# Mutating a minibinder against a 2'-5' RNA ligase family protein

The surface covered by this binder ran from the face of a helix, across an exposed strand edge, to a patch of nearby loops. It belonged to a 2'-5' RNA ligase family protein from Microbacterium, and the binder was a 64-residue miniprotein.

Target sequence: MASLRGQQYIVLRPTVAVAAFYESEQSKLLTRLPGSTPHPNTGHVTLRGLYEPDRVHVVRDLIESWADAMTPIDLIVDAIDGFPPPFAVLIARLARTKSLTEAYSSLTELLDATDVRRIGELPLDDWVFHLSIAYASALDEQEWHDVLAASARAVTSSPRERVSSVDFVW

Starting binder: GKTKEELIKEVEELLKDNPDIESEVLQLDEMTIDELEIAIRLLRQPRRPARKKVSDYGPNFDDI

This is the structural model for those sequences.
């Protein structure tokens, strides 16, 4: 089944410069990978994963309340990078802009006041803001190392855009 | 073929039809020709109506 199996996600979805950079970069990176390599259809930035299979409406209302106070969020790409095995994910890494880090922290503060179950949450300082480009876990260690070494770089053009809404995915 | 300046102008015209996009932050002159061509395609796509702060997706979400 292709469902989220009771999970919910709060994501930011770029639509212009960051989205264009993402699509261009993903197209290039996929040429270095097997043709069957899983990848997202569109770029998005996950702020939080939640697990409330029986309380989706409670979570949605909570997120809507949080989003009402949200300021626009600056997304700036600063690197092509990767999460190492066992994840083996090629990513576009985001700069830690004030608006992005504040959105993450305010969401943590909101959720800390509830009993909502969270998936994979980390302290702000440990969270890597990113867009996933390709899920390369089928590569062996040497293949992964070679792809990452060929692909990882600073992105000095700093593709950027400001987003003022979130998607609640369930 | 179109020059980079022509592509930037085309993006600027499309942004007039998308006022909810804060165009001042985009730095169009830092984009490559390929990125500008992609942005033009994205801006021309039919878009879901602007919702306030939250869009809601059902179980048919196609990626995470």
């Amino acid at each position: 089944m292709a469902s989220l199996r009771g999970q919910q996600y709060i994501v930011l979805r770029p639509t212009v410069a960051v989205a264009a950079f993402y699509e261009s970069e993903q197209s290039k990176l996929l040429t270095r990978l097997p043709g069957s390599t899983p990848h997202p259809n569109t770029g998005h930035v996950t702020l939080r994963g939640l697990y409330e299979p029986d309380r989706v409406h409670v979570v949605r209302d909570l997120i809507e309340s949080w989003a009402d106070a949200m300021t626009p969020i600056d997304l700036i790409v600063d690197a092509i990078d990767g999460f190492p095995p066992p994840f083996a994910v090629l990513i576009a890494r985001l700069a830690r802009t004030k608006s992005l880090t504040e959105a993450y922290s305010s969401l943590t503060e909101l959720l800390d006041a509830t009993d909502v179950r969270r998936i994979g949450e980390l302290p702000l300082d440990d969270w890597v803001f990113h867009l996933s480009i390709a899920y390369a876990s089928a590569l062996d260690e040497q293949e992964w190392h070679d792809v990452l070494a060929a692909s990882a770089r600073a992105v000095t053009s700093s593709p950027r855009e400001r987003v003022s809404s979130v998607d609640f995915v369930w | 073929g179109k020059t980079k300046e022509e592509l930037i102008k085309e993006v600027e015209e499309l942004l007039k039809d998308n006022p909810d996009i804060e165009s001042e932050v985009l730095q169009l002159d830092e984009m490559t020709i390929d990125e500008l061509e992609i942005a033009i395609r994205l801006l021309r796509q039919p878009r879901r109506p602007a919702r306030k702060k939250v869009s809601d997706y059902g179980p048919n979400f196609d990626d995470i």

All structures and binding outcomes here were computed, and none was measured. Each variant was built from and compared with the reference, the best design up to that point. Mutations always refer to the binder, and the partners they touch belong to the target.

## 1. M31Q and E35V

The binder's loop residue Met31 rested on the target's Ala17, while Glu35, in its second helix, lay against Ala20 and Phe21. Together, the mutations sharply reduced predicted binding. The variant could not be placed reliably on the target, so no new contacts could explain the loss.

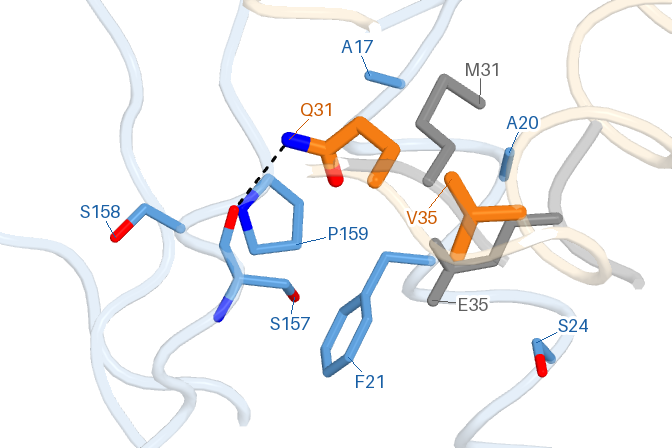
E35V and M31Q near the target's Ala17, Ala20 and Phe21, with old side chains gray, new ones orange and target residues blue. In every panel, a dashed line is a polar contact in that particular model; the text counts only contacts that most of the models share.

## 2. R47H and S55L

Arg47, in a loop, grazed the target's Thr15. Ser55, in the binder's strand, made backbone hydrogen bonds with Val166 and Phe168 and also bonded to Asp167. With both mutated, binding was expected to be comparable. His47 found no lasting partner. Leu55 lost the Asp167 bond but kept the backbone pairing, which probably mattered more.

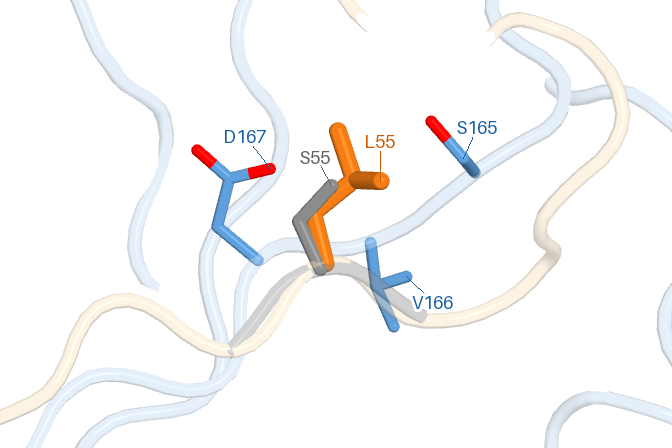
S55L beside the target's Ser165, Val166 and Asp167.

## 3. E22D and F61E

Both positions lay in loops: Glu22 formed a salt bridge with the target's Arg162, and Phe61 packed against His44 and Val169. This variant was a stronger predicted binder and became the reference. Asp22 kept the bridge and the binder's Glu24 added another to Arg162, which may have helped. Glu61 had no stable contact and some packing nearby disappeared, so the contacts explained the gain only partly.

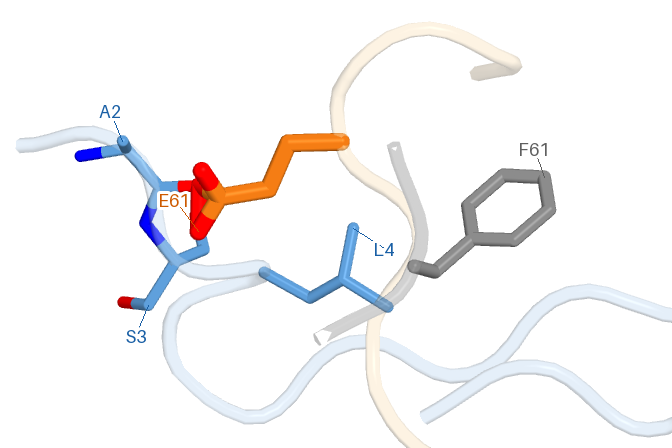
F61E near the target's Ala2, Ser3 and Leu4, with the old binder superimposed on the new pose.

## 4. D22R and A39M

Asp22 was paired with the target's Arg162, and Ala39, in the second helix, only brushed Val16 and Ala20. The computed verdict was that the change destabilized binding. Met39 reached Val16 and Ala17, but the binder's Leu26 lost Val16. Arg22 put a positive charge beside Arg162, making repulsion a plausible cause.

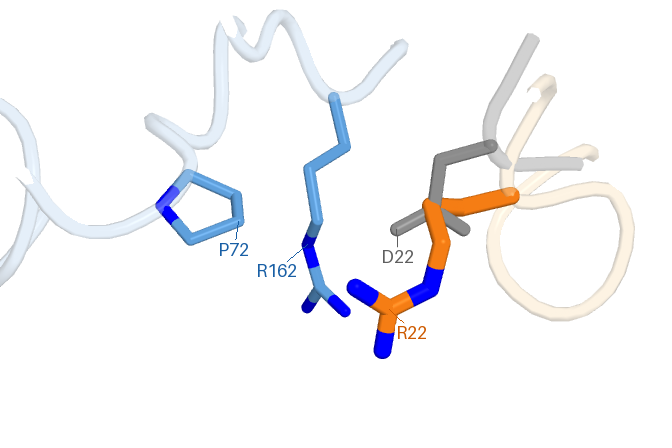
D22R beside the target's Pro72 and Arg162.

## 5. K53F, P59I and D63L

Lys53, in the strand, lay on the target's Ala67 and hydrogen-bonded to the backbone of Ala67, Met70 and Val166. In the tail, Pro59 skimmed Val169 and Asp63 had no consistent partner. These mutations boosted predicted binding, and all three were carried forward.

The pose shifted. Phe53 settled against the target's Arg60, Ile63, Glu64, Ala67 and Phe168, while the binder's Lys52 took over bonding to Met70 and Val166, as though the strand had slid by one residue. Ile59 met Met1, and Leu63 packed on Tyr9, His44 and Val169 with a backbone bond to Thr46. Covering nonpolar surface at separate sites probably helped, though no mutation could be credited alone.

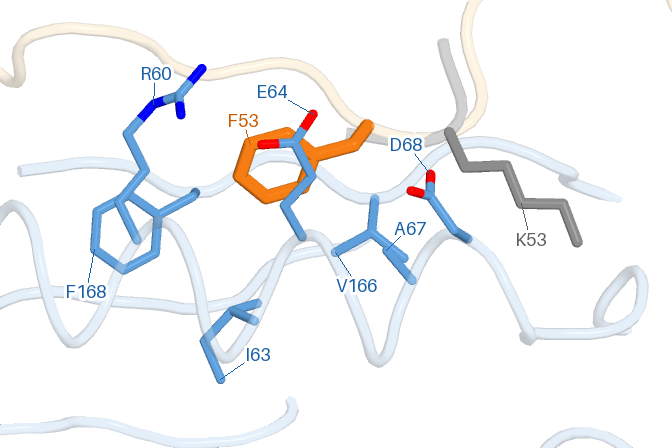
K53F among the target's Arg60, Ile63, Glu64, Ala67 and Phe168.

## 6. Y57Q and N60W

Tyr57, in the strand, touched the target's Ser3 and Trp170, and Asn60, in the tail, lightly met Ala2 and Leu4. With these mutations, binding was likely to stay about level. Gln57 still lay on Trp170, and Trp60 merely grazed Leu4 and Tyr9. A large ring apparently offered little without a snug place to sit.

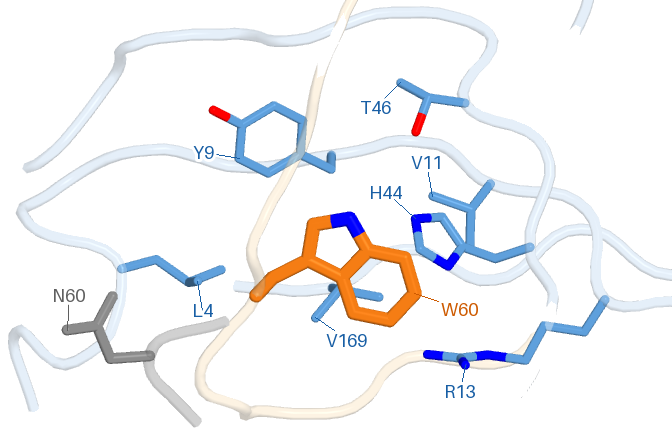
N60W near the target's Leu4 and Tyr9, with the old binder superimposed on the new pose.

## 7. I38V and I64M

Ile38, in the second helix, covered the target's Ala20, Glu23 and Ser24. The terminal Ile64 bonded to Ser132 through its backbone. The variant was modelled as a weaker binder. Met64 kept that bond without adding packing, while the shorter Val38 no longer reached Ser24, perhaps loosening the fit between the helices.

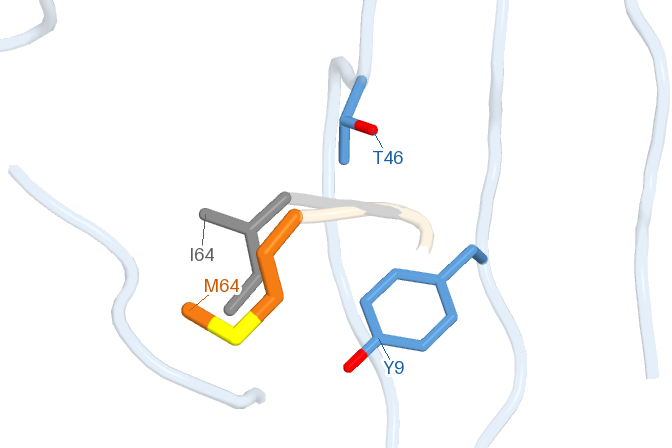
I64M near the target's Tyr9 and Thr46.

## 8. D22L and E35Q

Asp22 held its salt bridge to the target's Arg162, and Glu35 lay on Ala20 and Phe21. The change was predicted to be strongly destabilizing for binding. Leu22 touched Pro72 and Arg162 but could not pair charges, a likely cost. Gln35 kept the same partners, so any effect of losing that charge was not evident from the contacts.

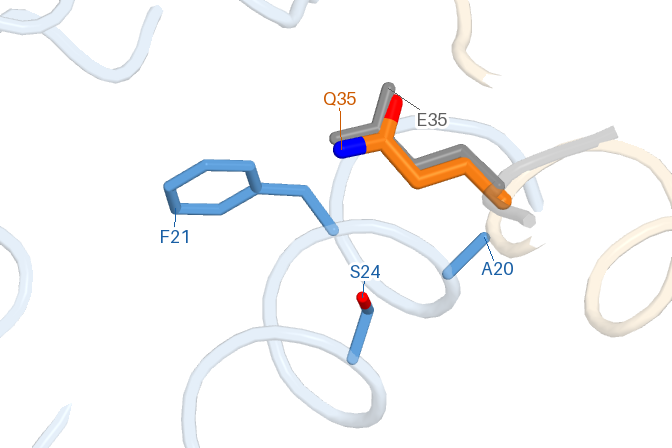
E35Q beside the target's Ala20, Phe21 and Ser24.

## 9. F53R, V54F and L63E

Phe53 sat by the target's Ile63 and Phe168, and Val54 paired with the backbone of Val166 and Phe168 while touching Asp167. Leu63 covered Tyr9, His44 and Val169. The mutations lowered predicted binding. The strand seemed to slip back, with Arg53 bonding to Met70 and Val166 and Phe54 filling the site Phe53 had left. Glu63 made only a backbone bond to His44, so the lost leucine packing may have contributed.

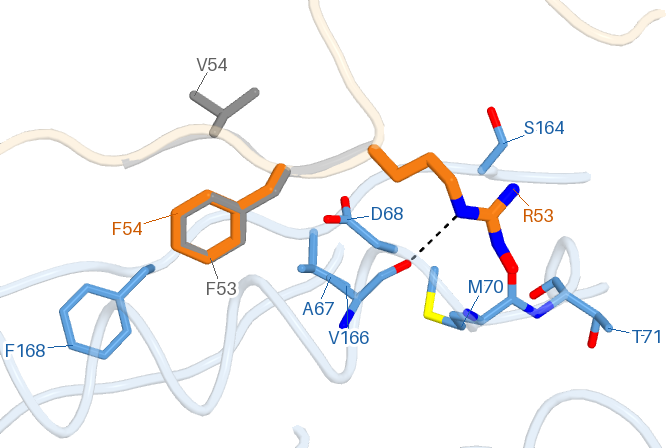
F53R and V54F near the target's Ala67, Met70, Val166 and Phe168.

## 10. L43I and I64F

Leu43, in the second helix, had slight contact with the target's Val16, and Ile64 had its backbone bond to Ser132. After both mutations, expected binding was much the same, and the reference stayed. Ile43 remained peripheral. Phe64 gained packing on Phe83 and Val89, but the binder lost the Asp22 salt bridge and some packing by Ile21 and Leu26, possibly cancelling any benefit.

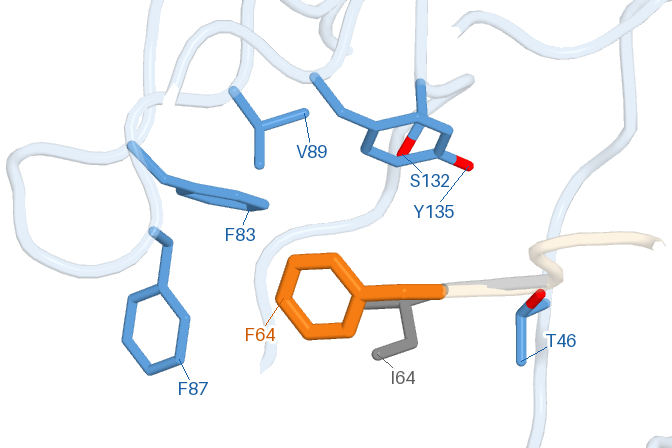
I64F among the target's Phe83, Phe87, Val89 and Ser132.

## 11. F53K and L63D

Phe53 lay by the target's Ile63 and Phe168, and Leu63 by Tyr9, His44 and Val169. Restoring the starting residues gave a weaker predicted binder. The pose moved, Lys53 resumed its bonds to Met70 and Val166, and Asp63 only brushed Arg13 and His44. Since the binder's Ile59 remained, the earlier gain seemed to need at least one of these two hydrophobic residues.

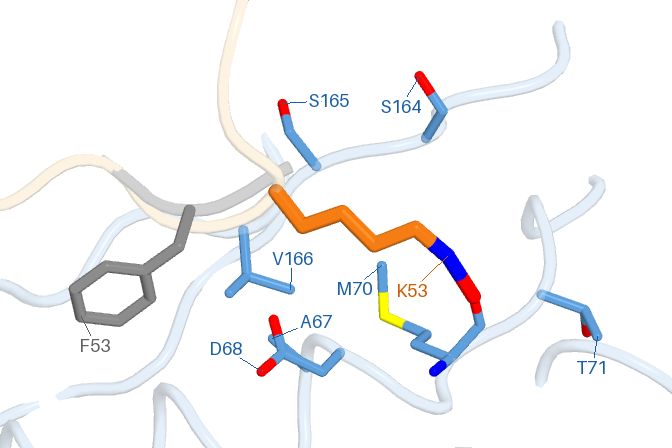
F53K near the target's Ala67, Met70 and Val166.

## 12. K52P, N60D and L63P

Lys52, just before the strand, bonded to the backbone of the target's Asp68, Met70 and Val166. Asn60 grazed Ala2 and Leu4, and Leu63 occupied the Tyr9 patch. Binding was computed to be less stable. In a shifted pose, Pro52 and Asp60 had no regular partners and Pro63 just reached Trp127. Proline lacks a backbone NH and cannot copy lysine's side-chain bonds, which may have unsettled the strand.

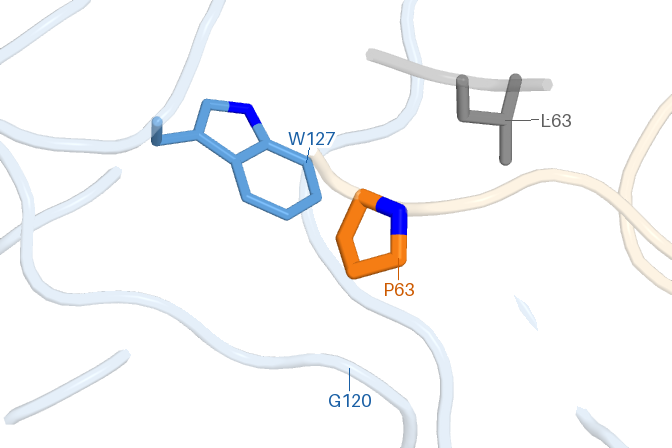
L63P near the target's Gly120 and Trp127, with the old binder superimposed on the new pose.

## 13. E24D, K52P and F53P

Glu24, in a loop, bridged to the target's Arg162, Lys52 bonded to Asp68, Met70 and Val166, and Phe53 packed by Phe168. These mutations cut predicted binding severely. The pose changed, Asp24 and Pro53 lost contact, and Pro52 only skimmed Val169. The binder's Val54 also lost its backbone pairing, suggesting that consecutive prolines were incompatible with this strand.

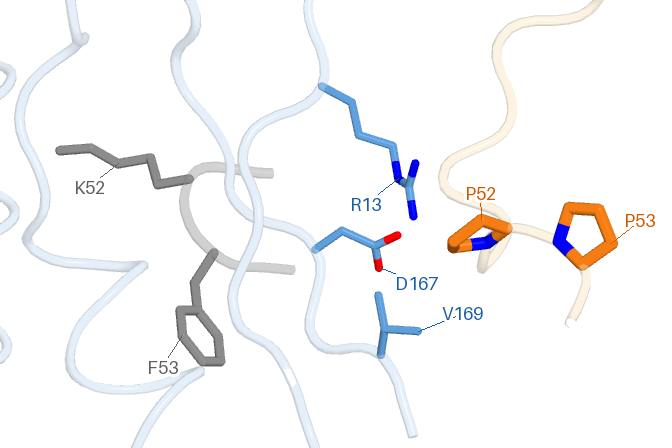
F53P and K52P near the target's Arg13, Asp167 and Val169, with the old binder superimposed on the new pose.

## 14. Q27W and K52L

Gln27, in a loop, rested on the target's Arg160, and Lys52 bonded to Asp68, Met70 and Val166. With both replaced, binding was expected to be far poorer. Trp27 stayed on Arg160, but the pose shifted, Leu52 hardly touched Ala67, and Phe53 lost part of its site. Leucine has no amine to offer backbone carbonyls, so the strand probably lost a locating contact.

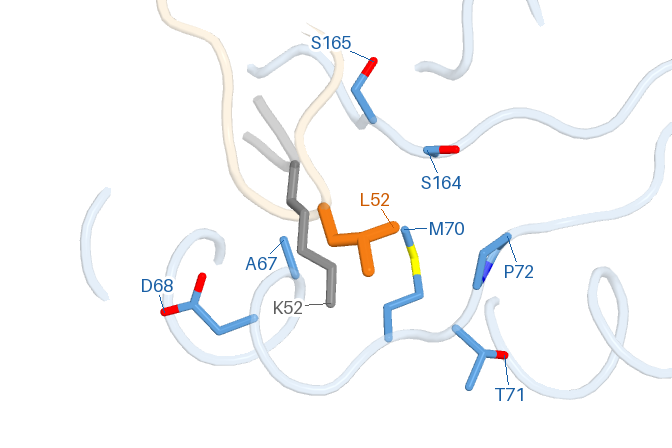
K52L near the target's Ala67, Asp68 and Met70.

## 15. K52D and L63D

Lys52 lay against the target's Asp68 and bonded to the backbone there, while Leu63 covered Tyr9, His44 and Val169. The variant was a much weaker predicted binder. The pose rearranged, taking Asp52 to Asn41 and Thr42 and leaving Asp63 unengaged. An acid likely suited neither the carbonyls around Asp68 nor the largely nonpolar Tyr9 patch.

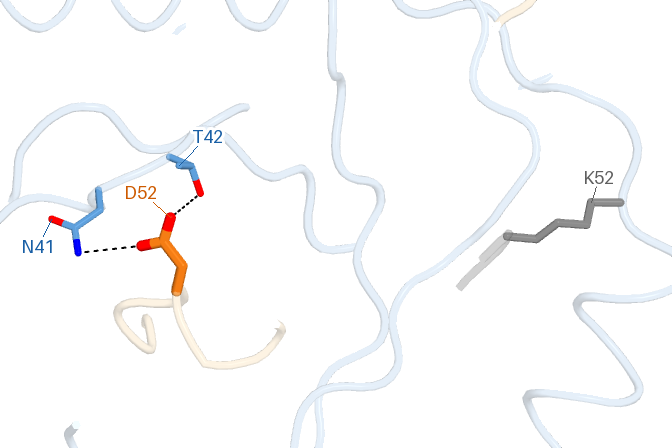
K52D beside the target's Asn41 and Thr42, with the old binder superimposed on the new pose.

## 16. D22E, F53K and L63D

Asp22 paired with the target's Arg162, Phe53 packed by Phe168, and Leu63 by Tyr9. The modelled verdict on reverting all three was a large destabilization. The pose moved, Lys53 had no firm contact, and Asp63 only grazed Asn41 and Thr42. The drop exceeded that of variant 11, which differed only at position 22. This hinted that aspartate was preferable there, although Glu22 kept the salt bridge.

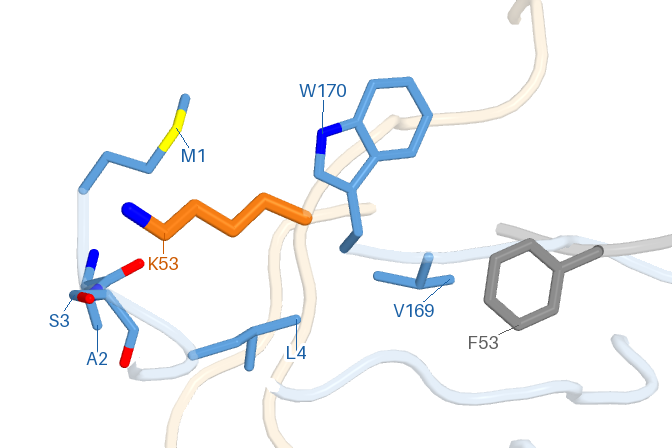
F53K near the target's Met1, Leu4, Val169 and Trp170, with the old binder superimposed on the new pose.

## 17. E35Y, A39K and L63I

In the second helix, Glu35 lay on the target's Ala20 and Phe21 and Ala39 brushed Ala20. Leu63 sat in the Tyr9 patch. The mutations greatly reduced predicted binding. No trustworthy pose emerged, leaving the cause open, although every variant that replaced Glu35 had fared very poorly.

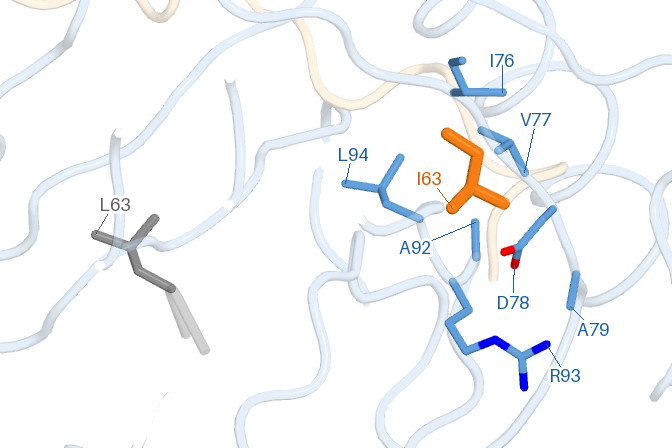
L63I near the target's Val77, Asp78 and Arg93, with the variant superimposed on the earlier design's pose.

## 18. D22E and I38K

Asp22 bridged to the target's Arg162, and Ile38 covered Ala20, Glu23 and Ser24. With these mutations, binding was likely to be much worse. Both new residues kept the same partners, so the contacts did not account for the drop. Placing a charge between the helices may have been costly, but the longer acid at position 22 was also suspect.

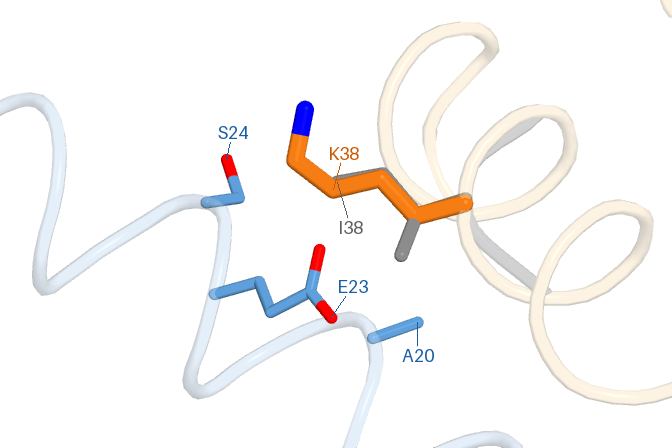
I38K against the target's Ala20, Glu23 and Ser24.

## 19. V54F and I64F

Val54 paired with the backbone of the target's Val166 and Phe168 and touched Asp167, while Ile64 bonded to Ser132. This variant was a stronger predicted binder and became the reference. Phe54 preserved the pairing and added Ser165, and Phe64 packed among Phe83, Phe87 and Val89. The binder's Asp56 also gained a salt bridge to Arg13. Extra packing probably helped, but each mutation had appeared earlier in other company without a gain, so neither could take sole credit.

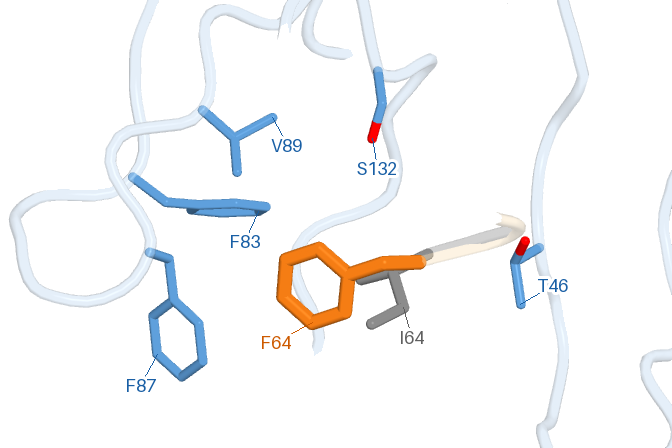
I64F among the target's Phe83, Phe87, Val89 and Ser132.

## What the predictions favored

The best design carried E22D, K53F, V54F, P59I, F61E, D63L and I64F. Its modelled interface was confident, and its predicted binding was far better than that of the starting design.

Final binder: GKTKEELIKEVEELLKDNPDIDSEVLQLDEMTIDELEIAIRLLRQPRRPARKFFSDYGINEDLF

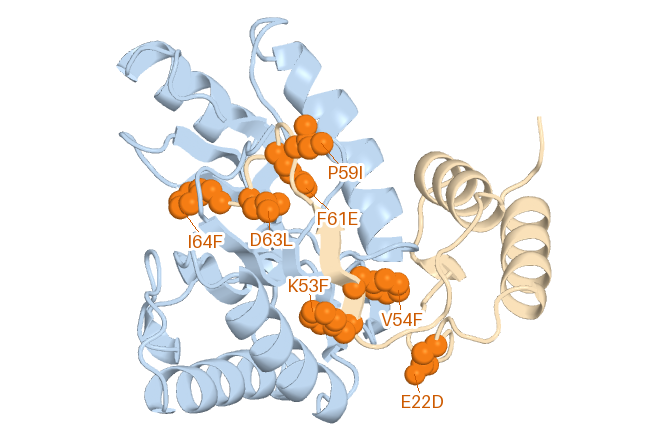
The whole final complex, with the target pale blue, the binder pale orange and side chains that differ from the start as orange spheres.

The predictions favored a binder strand paired with the target's Val166, Phe168 and Trp170. It seemed best held by lysine at binder position 52, bonding to the backbone of Asp68 and Met70, and by phenylalanine at 53, lying against the target's Ile63, Ala67 and Phe168. In the tail they favored leucine at 63 for Tyr9, His44 and Val169. Phenylalanine at 64, facing Phe83, Phe87 and Val89, was favored in combination with phenylalanine at 54.

Elsewhere, they favored a short acid at binder position 22 for the target's Arg162, and keeping Glu35 and Ile38 against the helix around Ala20. Variants fared worse with prolines at the start of the strand, a charge at binder position 38, 53 or 63, or no acid at 22. Because mutations always came in groups, these preferences remained inferences from the modelled combinations.